# Docking a Minibinder onto a Helix and Strand of a WYL Domain

The surface covered here belongs to a WYL domain-containing protein from Oscillospiraceae. Helical residues Y26, R27, I29, G30, K31, I33 and C34 form one part, and strand residues V41, R42, I43 and D44 form another. Loop residues N24, H39, I40 and L71 lie around them. The face is therefore mixed: greasy patches at I29, I33, V41 and I43, an aromatic ring at Y26, positive charges at R27, K31 and R42, and a negative one at D44.

The binder is a 71-residue minibinder. Structures and outcomes alike are computed, not measured: a model predicted each complex, and designs were compared by how favorable their predicted interfaces looked.

Target sequence: MKKYLLKVRYALSGLRVYEVETDNIYRIIGKIICTSMEHIVRIDFSQFTLERLQYWIDEGFKINKYKEPVLSEDESEDVE

Starting design: RRRRRLEDRRRFELDDGSYVRVERDPDDPSRYHVIVYDSGGRPVFAETTRKKDLADVIARLLQELDEYERQ

## D15E and L54I

The first design paired D15E, in a binder loop, with L54I, in helix 1. D15E keeps the negative charge on a longer side chain; L54I keeps a greasy side chain but changes its shape. The starting design had no reliably predicted placement on the target, so the old residues' contacts could not be named.

The pair came out behind in the prediction, and the starting design remained the best so far. The new placement was unreliable too, so contacts cannot explain the result.

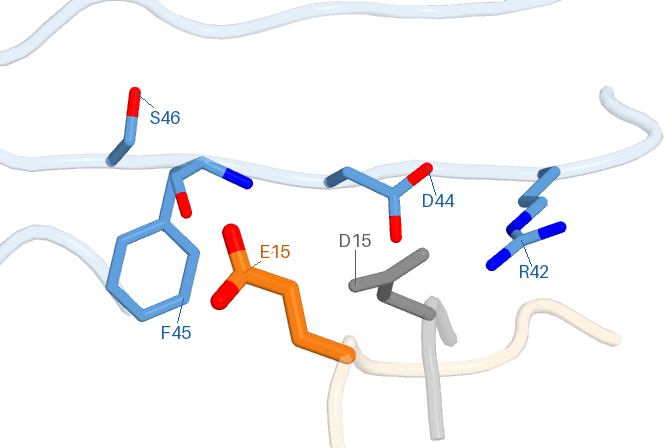
Close-up of D15E, with the old side chain in gray, the new one in orange and target residues R42, D44, F45 and S46 in blue. Only one of the repeated predictions is pictured each time, with dashes for its possible hydrogen bonds; the description keeps to bonds found in a majority of the models.

## E7D and R10Y

E7D shortens an acidic loop residue, while R10Y, in strand 1, trades a positive charge for an aromatic ring. Both were made in the starting design, where neither position had a dependable contact.

This design also fell behind in the prediction and was not carried forward. With no trustworthy placement before or after, the cause stays open.

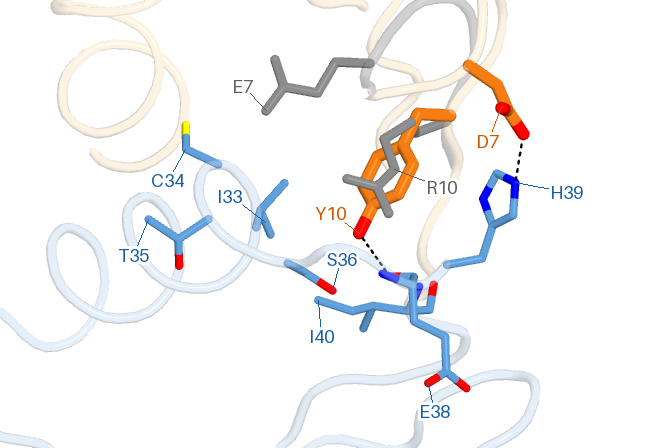
Close-up of R10Y and E7D, with target residues including I33, C34, H39 and I40.

## E7N and R10K

The same two positions changed again, still from the starting design. E7N removes a negative charge; R10K keeps the positive charge on a different end group. What the original residues touched was still uncertain.

The prediction placed the design behind, leaving the best unchanged. No contacts could be assigned to N7 or K10, so the loss cannot be pinned to either.

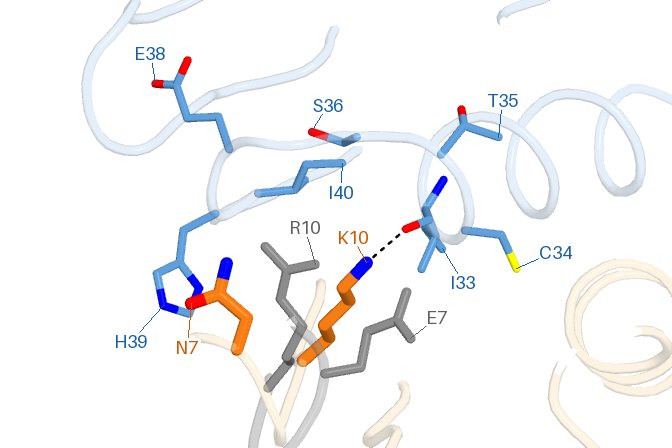
Close-up of R10K and E7N, with target residues including I33, C34, H39 and I40.

## E7R and L54I

Here the loop mutation E7R reversed a charge, and L54I returned in helix 1 with a new partner. The starting design again offered no firm contacts for comparison.

It came out behind, and the starting design stayed in place. L54I had now trailed in two pairings, but neither isolates it, and neither gave a dependable placement.

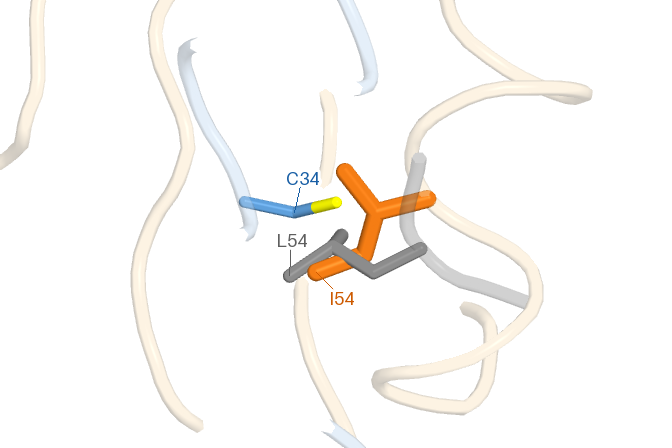
Close-up of L54I beside target residue C34.

## R10N and E13R

Both mutations fall in strand 1. R10N replaces a charged side chain with a shorter, neutral polar one, and E13R swaps negative for positive. Neither original residue had a contact that could be relied on.

The design was predicted to be worse than the best so far, so both mutations were dropped. The contacts do not say why.

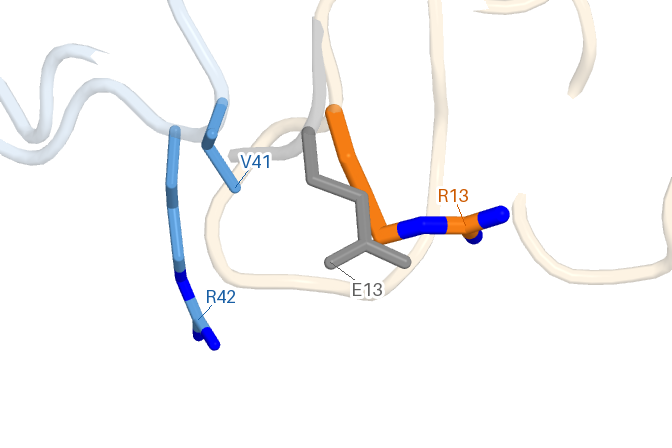
Close-up of E13R, with target residues V41 and R42.

## E7N and R10N

This design combined two mutations already seen apart: E7N in the loop and R10N in strand 1. Together they remove one negative and one positive charge. As before, the starting residues had no settled partners on the target.

Once more the prediction put the change behind, and the starting design was kept. The interface remained too uncertain to supply a reason.

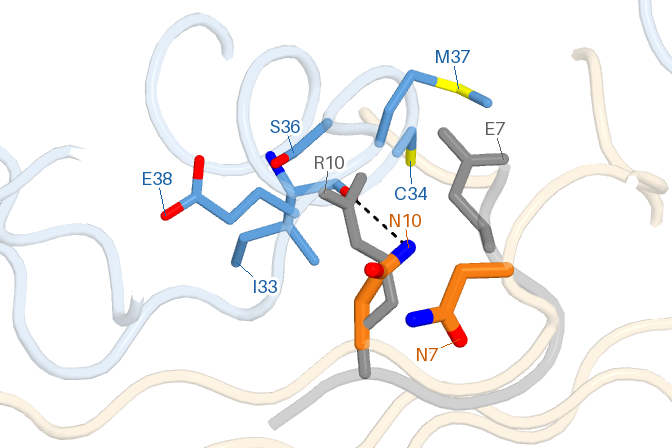
Close-up of R10N and E7N, the old binder laid onto the new pose, with target residues including I33, C34 and E38.

## L6V, E7K and L14V

Three mutations came together. L6V and L14V trim greasy side chains, in the loop and strand 1 respectively, while E7K reverses the loop's charge at position 7. The contacts of all three original residues were unresolved.

The triple mutant trailed the starting design in the prediction and was set aside. Nothing separates the three effects, and no reliable contact emerged.

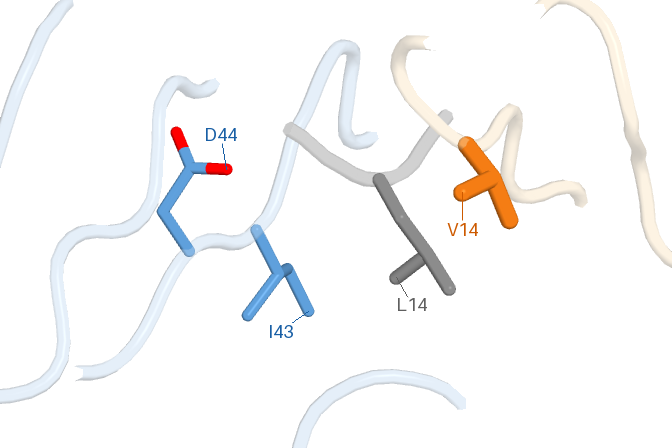
Close-up of L14V, with target residues I43 and D44.

## K51F and A59M

Both mutations lie in helix 1. K51F replaces a charged, flexible side chain with a greasy aromatic one, and A59M replaces a very small side chain with a long greasy one. In the starting design, neither K51 nor A59 had an identifiable contact.

This design came out far ahead in the prediction and became the best so far. The placement was now confident: F51 lay against the target's C34 and E75, and M59 against N24, Y26 and R27. Added greasy surface probably helped anchor the helix, though the two mutations' shares are unknown.

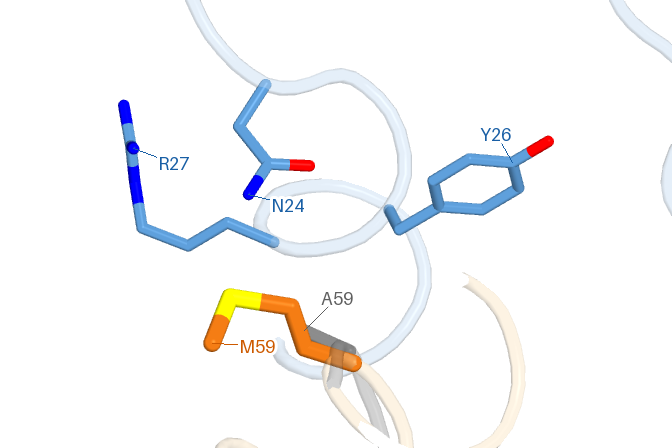
Close-up of A59M, with target residues N24, Y26 and R27.

## L14K and Q63H

In the new best design, L14 on strand 1 made only slight contact with the target's R42, I43 and D44, while Q63 in helix 1 rested on Y26. L14K brings in a positive charge; Q63H brings in a ring.

The result was far behind, and the confident placement disappeared. Exchanging a greasy side chain for a charged one at 14 may have contributed, but Q63H changed at the same time. The best design so far stood.

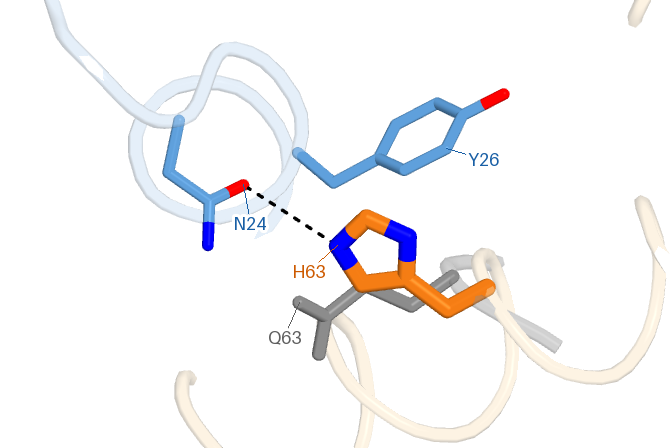
Close-up of Q63H, with target residues N24 and Y26.

## D15G and Q63M

D15's backbone hydrogen-bonded to D44, but its negative side chain also sat close to that residue's like charge. Q63 rested on Y26. D15G removes the side chain altogether, and Q63M replaces a polar side chain with a greasy one.

This pair came out ahead and was carried forward. G15's backbone now hydrogen-bonded to the target's R42 and paired with the backbone of I43, while M63 kept the contact with Y26. Relief from the repulsion at D44 is a likely contributor, although Q63M may have helped too.

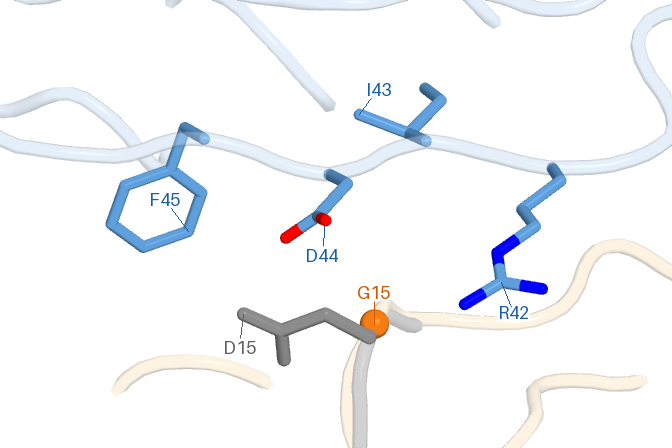
Close-up of D15G, with target residues R42, I43, D44 and F45.

## R3P, R21V and L54M

Before these mutations, R3 in the loop only grazed the target's S76, R21 in strand 2 had no steady contact, and L54 in helix 1 lay against C34. R3P and R21V each remove a positive charge; L54M exchanges one greasy side chain for a more flexible one.

The triple mutant moved ahead in the prediction and became the best design so far. The binder shifted on the target, M54 stayed against C34, and neither P3 nor V21 gained a steady contact. The listed contacts do not explain the gain.

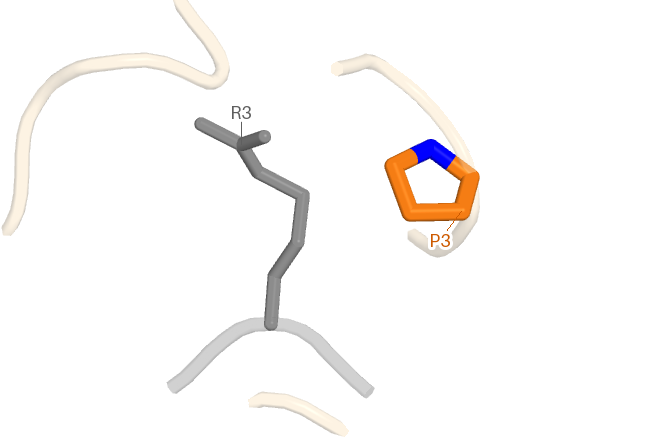
Close-up of R3P, the old binder laid onto the new pose, with no target residue close enough to be drawn.

## L14Q and G15R

L14 lightly touched the target's R42 and I43, and G15 paired backbone to backbone with I43. L14Q makes the first side chain polar, while G15R puts a long, charged side chain where there had been none.

The design dropped far behind, its placement no longer dependable, and the best was unchanged. The bulk of R15 beside the target strand may have been hard to accommodate, but L14Q could share the blame.

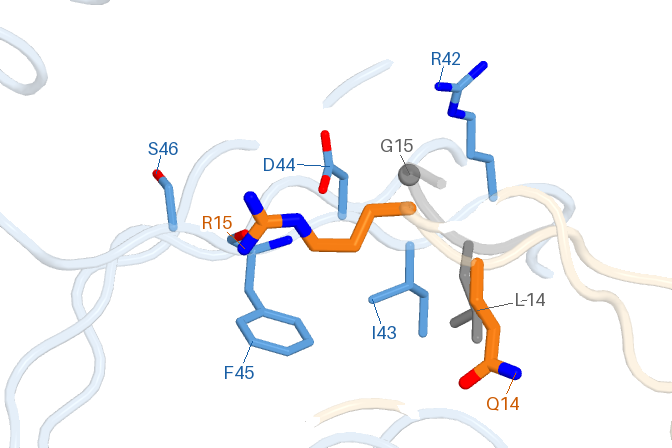
Close-up of G15R and L14Q, the variant laid onto the earlier design's pose, with target residues including R42, I43 and D44.

## F51L and M59L

F51 lay against C34, and M59 against N24, Y26 and R27. Both mutations keep the helix greasy but substitute leucine, which lacks phenylalanine's ring and methionine's length.

Even so, the design came out far behind and was not kept. L51 now hardly met C34, and L59 lost N24 while keeping Y26 and R27. Elsewhere, E7 gained a hydrogen bond to H39, but L62 lost its contact with I29. Reduced reach is a plausible reason, shared between two mutations.

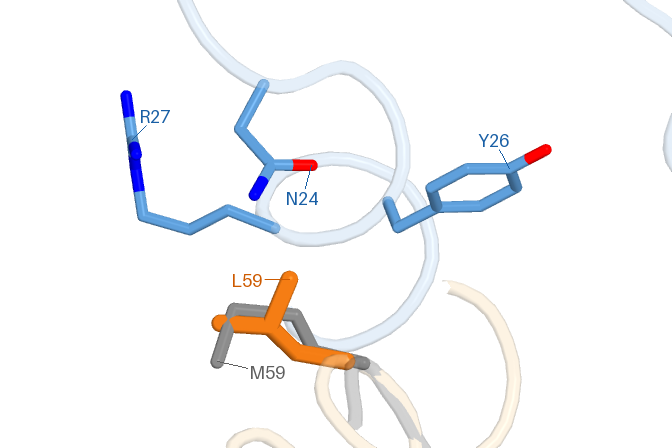
Close-up of M59L, with target residues N24, Y26 and R27.

## F12E and L62M

F12 in strand 1 sat against the target's I33 and V41, and L62 in helix 1 against Y26 and I29. F12E exchanges a greasy ring for a negative charge; L62M is a change between greasy side chains.

The prediction put this design far behind, without a confident placement, so the best design so far remained. A charge facing greasy I33 and V41 is a likely problem, though L62M was not tested separately.

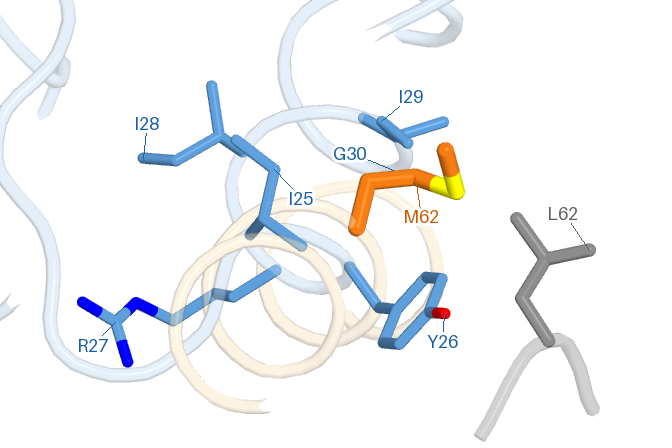
Close-up of L62M, the variant laid onto the earlier design's pose, with target residues including Y26 and I29.

## I58L and L62S

I58 rested on G30 and I33, next to L62's contacts with Y26 and I29. I58L moves the branching of a greasy side chain, and L62S leaves a small polar one.

Far behind again, this design lost its dependable placement and was rejected. Serine offers little greasy surface to Y26 and I29, which may account for part of the loss; I58L's share is unknown.

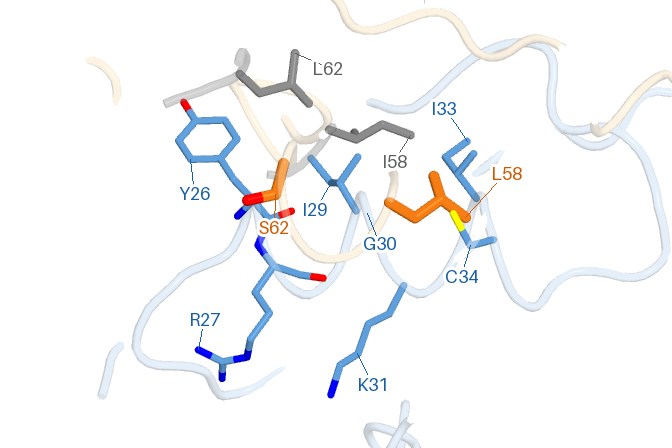
Close-up of L62S and I58L, the variant laid onto the earlier design's pose, with target residues including Y26, I29, G30 and I33.

## R10K and D53Q

R10K returned, now in a design where R10 lay against the target's H39. Its partner, D53Q, neutralizes a helix 1 residue that had no steady contact.

The outcome was far behind, the placement was lost, and the best design did not change. Since lysine is also positive, charge alone does not account for it. Arginine's broad, flat end group may suit H39 better, but D53Q clouds the comparison.

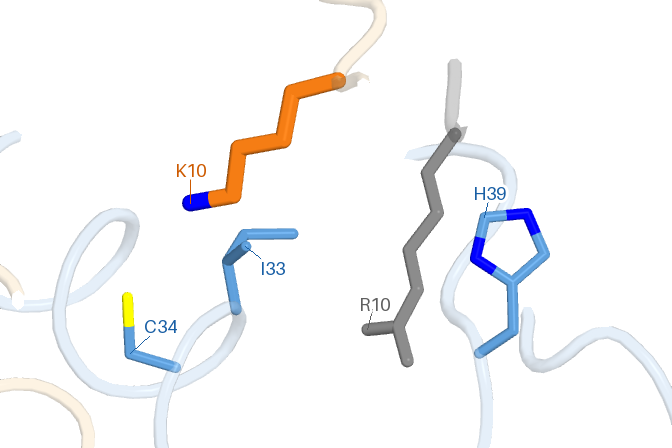
Close-up of R10K, the variant laid onto the earlier design's pose, with target residues I33, C34 and H39.

## L62I and D66A

L62 touched Y26 and I29, and D66, further along helix 1, also touched Y26. L62I retains a greasy side chain of similar size but different shape, whereas D66A removes a charge and most of the side chain.

This design, too, finished far behind with no confident placement, and neither mutation was kept. The loss of D66's contact with Y26 may matter, but the pair cannot be separated.

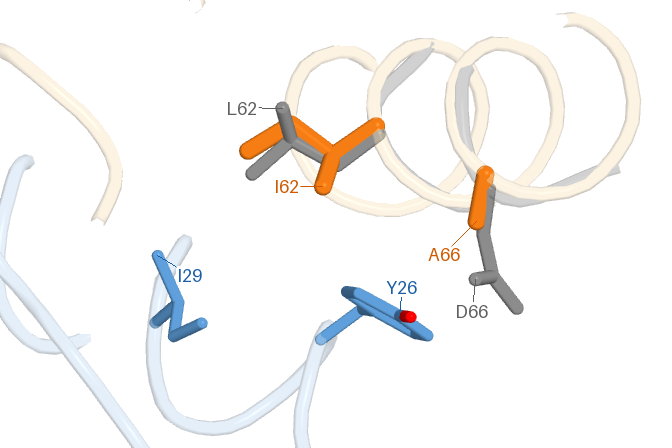
Close-up of L62I and D66A, with target residues Y26 and I29.

## The Best Design Overall

The best design was the one completed by R3P, R21V and L54M, which also carries K51F, A59M, D15G and Q63M. It came out far ahead of the starting design in the prediction, with a confident interface.

Final design: RRPRRLEDRRRFELGDGSYVVVERDPDDPSRYHVIVYDSGGRPVFAETTRFKDMADVIMRLLMELDEYERQ

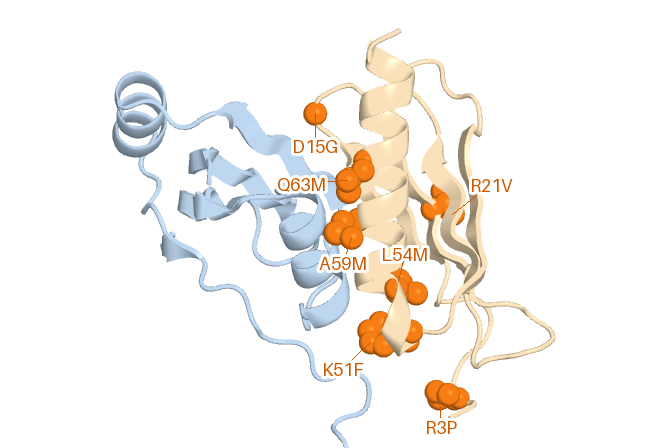
The whole final complex, with the target in pale blue, the binder in pale orange and the side chains that differ from the start as orange spheres.

## What This Target Wants from a Binder

The predictions favor a greasy face on helix 1. F51 and M54 meet C34, A55 meets G30, K31 and C34, and I58 meets G30 and I33. M59 reaches N24, Y26 and R27, while L62 and M63 cover Y26, with L62 also touching I29. Greasiness alone was not enough: leucines at 51 and 59 together fell far behind, and isoleucine, methionine and serine at 62 each did so alongside another mutation. D66 also touches Y26, and its one replacement, alanine, trailed in a pair.

On strand 1, the predictions favor F12 against I33 and V41, and arginine at 10 against H39; tyrosine, lysine and asparagine at 10 all trailed, always with partners. E13 pairs through its backbone with V41 and I43, so its side chain's role is less clear. Glycine at 15 leaves room for backbone pairing with I43.

What the predictions advise against is a negative charge near D44, a bulky side chain at 15, a charge at 12, and polar or charged replacements for L14. Because every one of these mutations was tested in company, each is best treated as a lead to test singly, and whether any of these designs really binds remains unknown.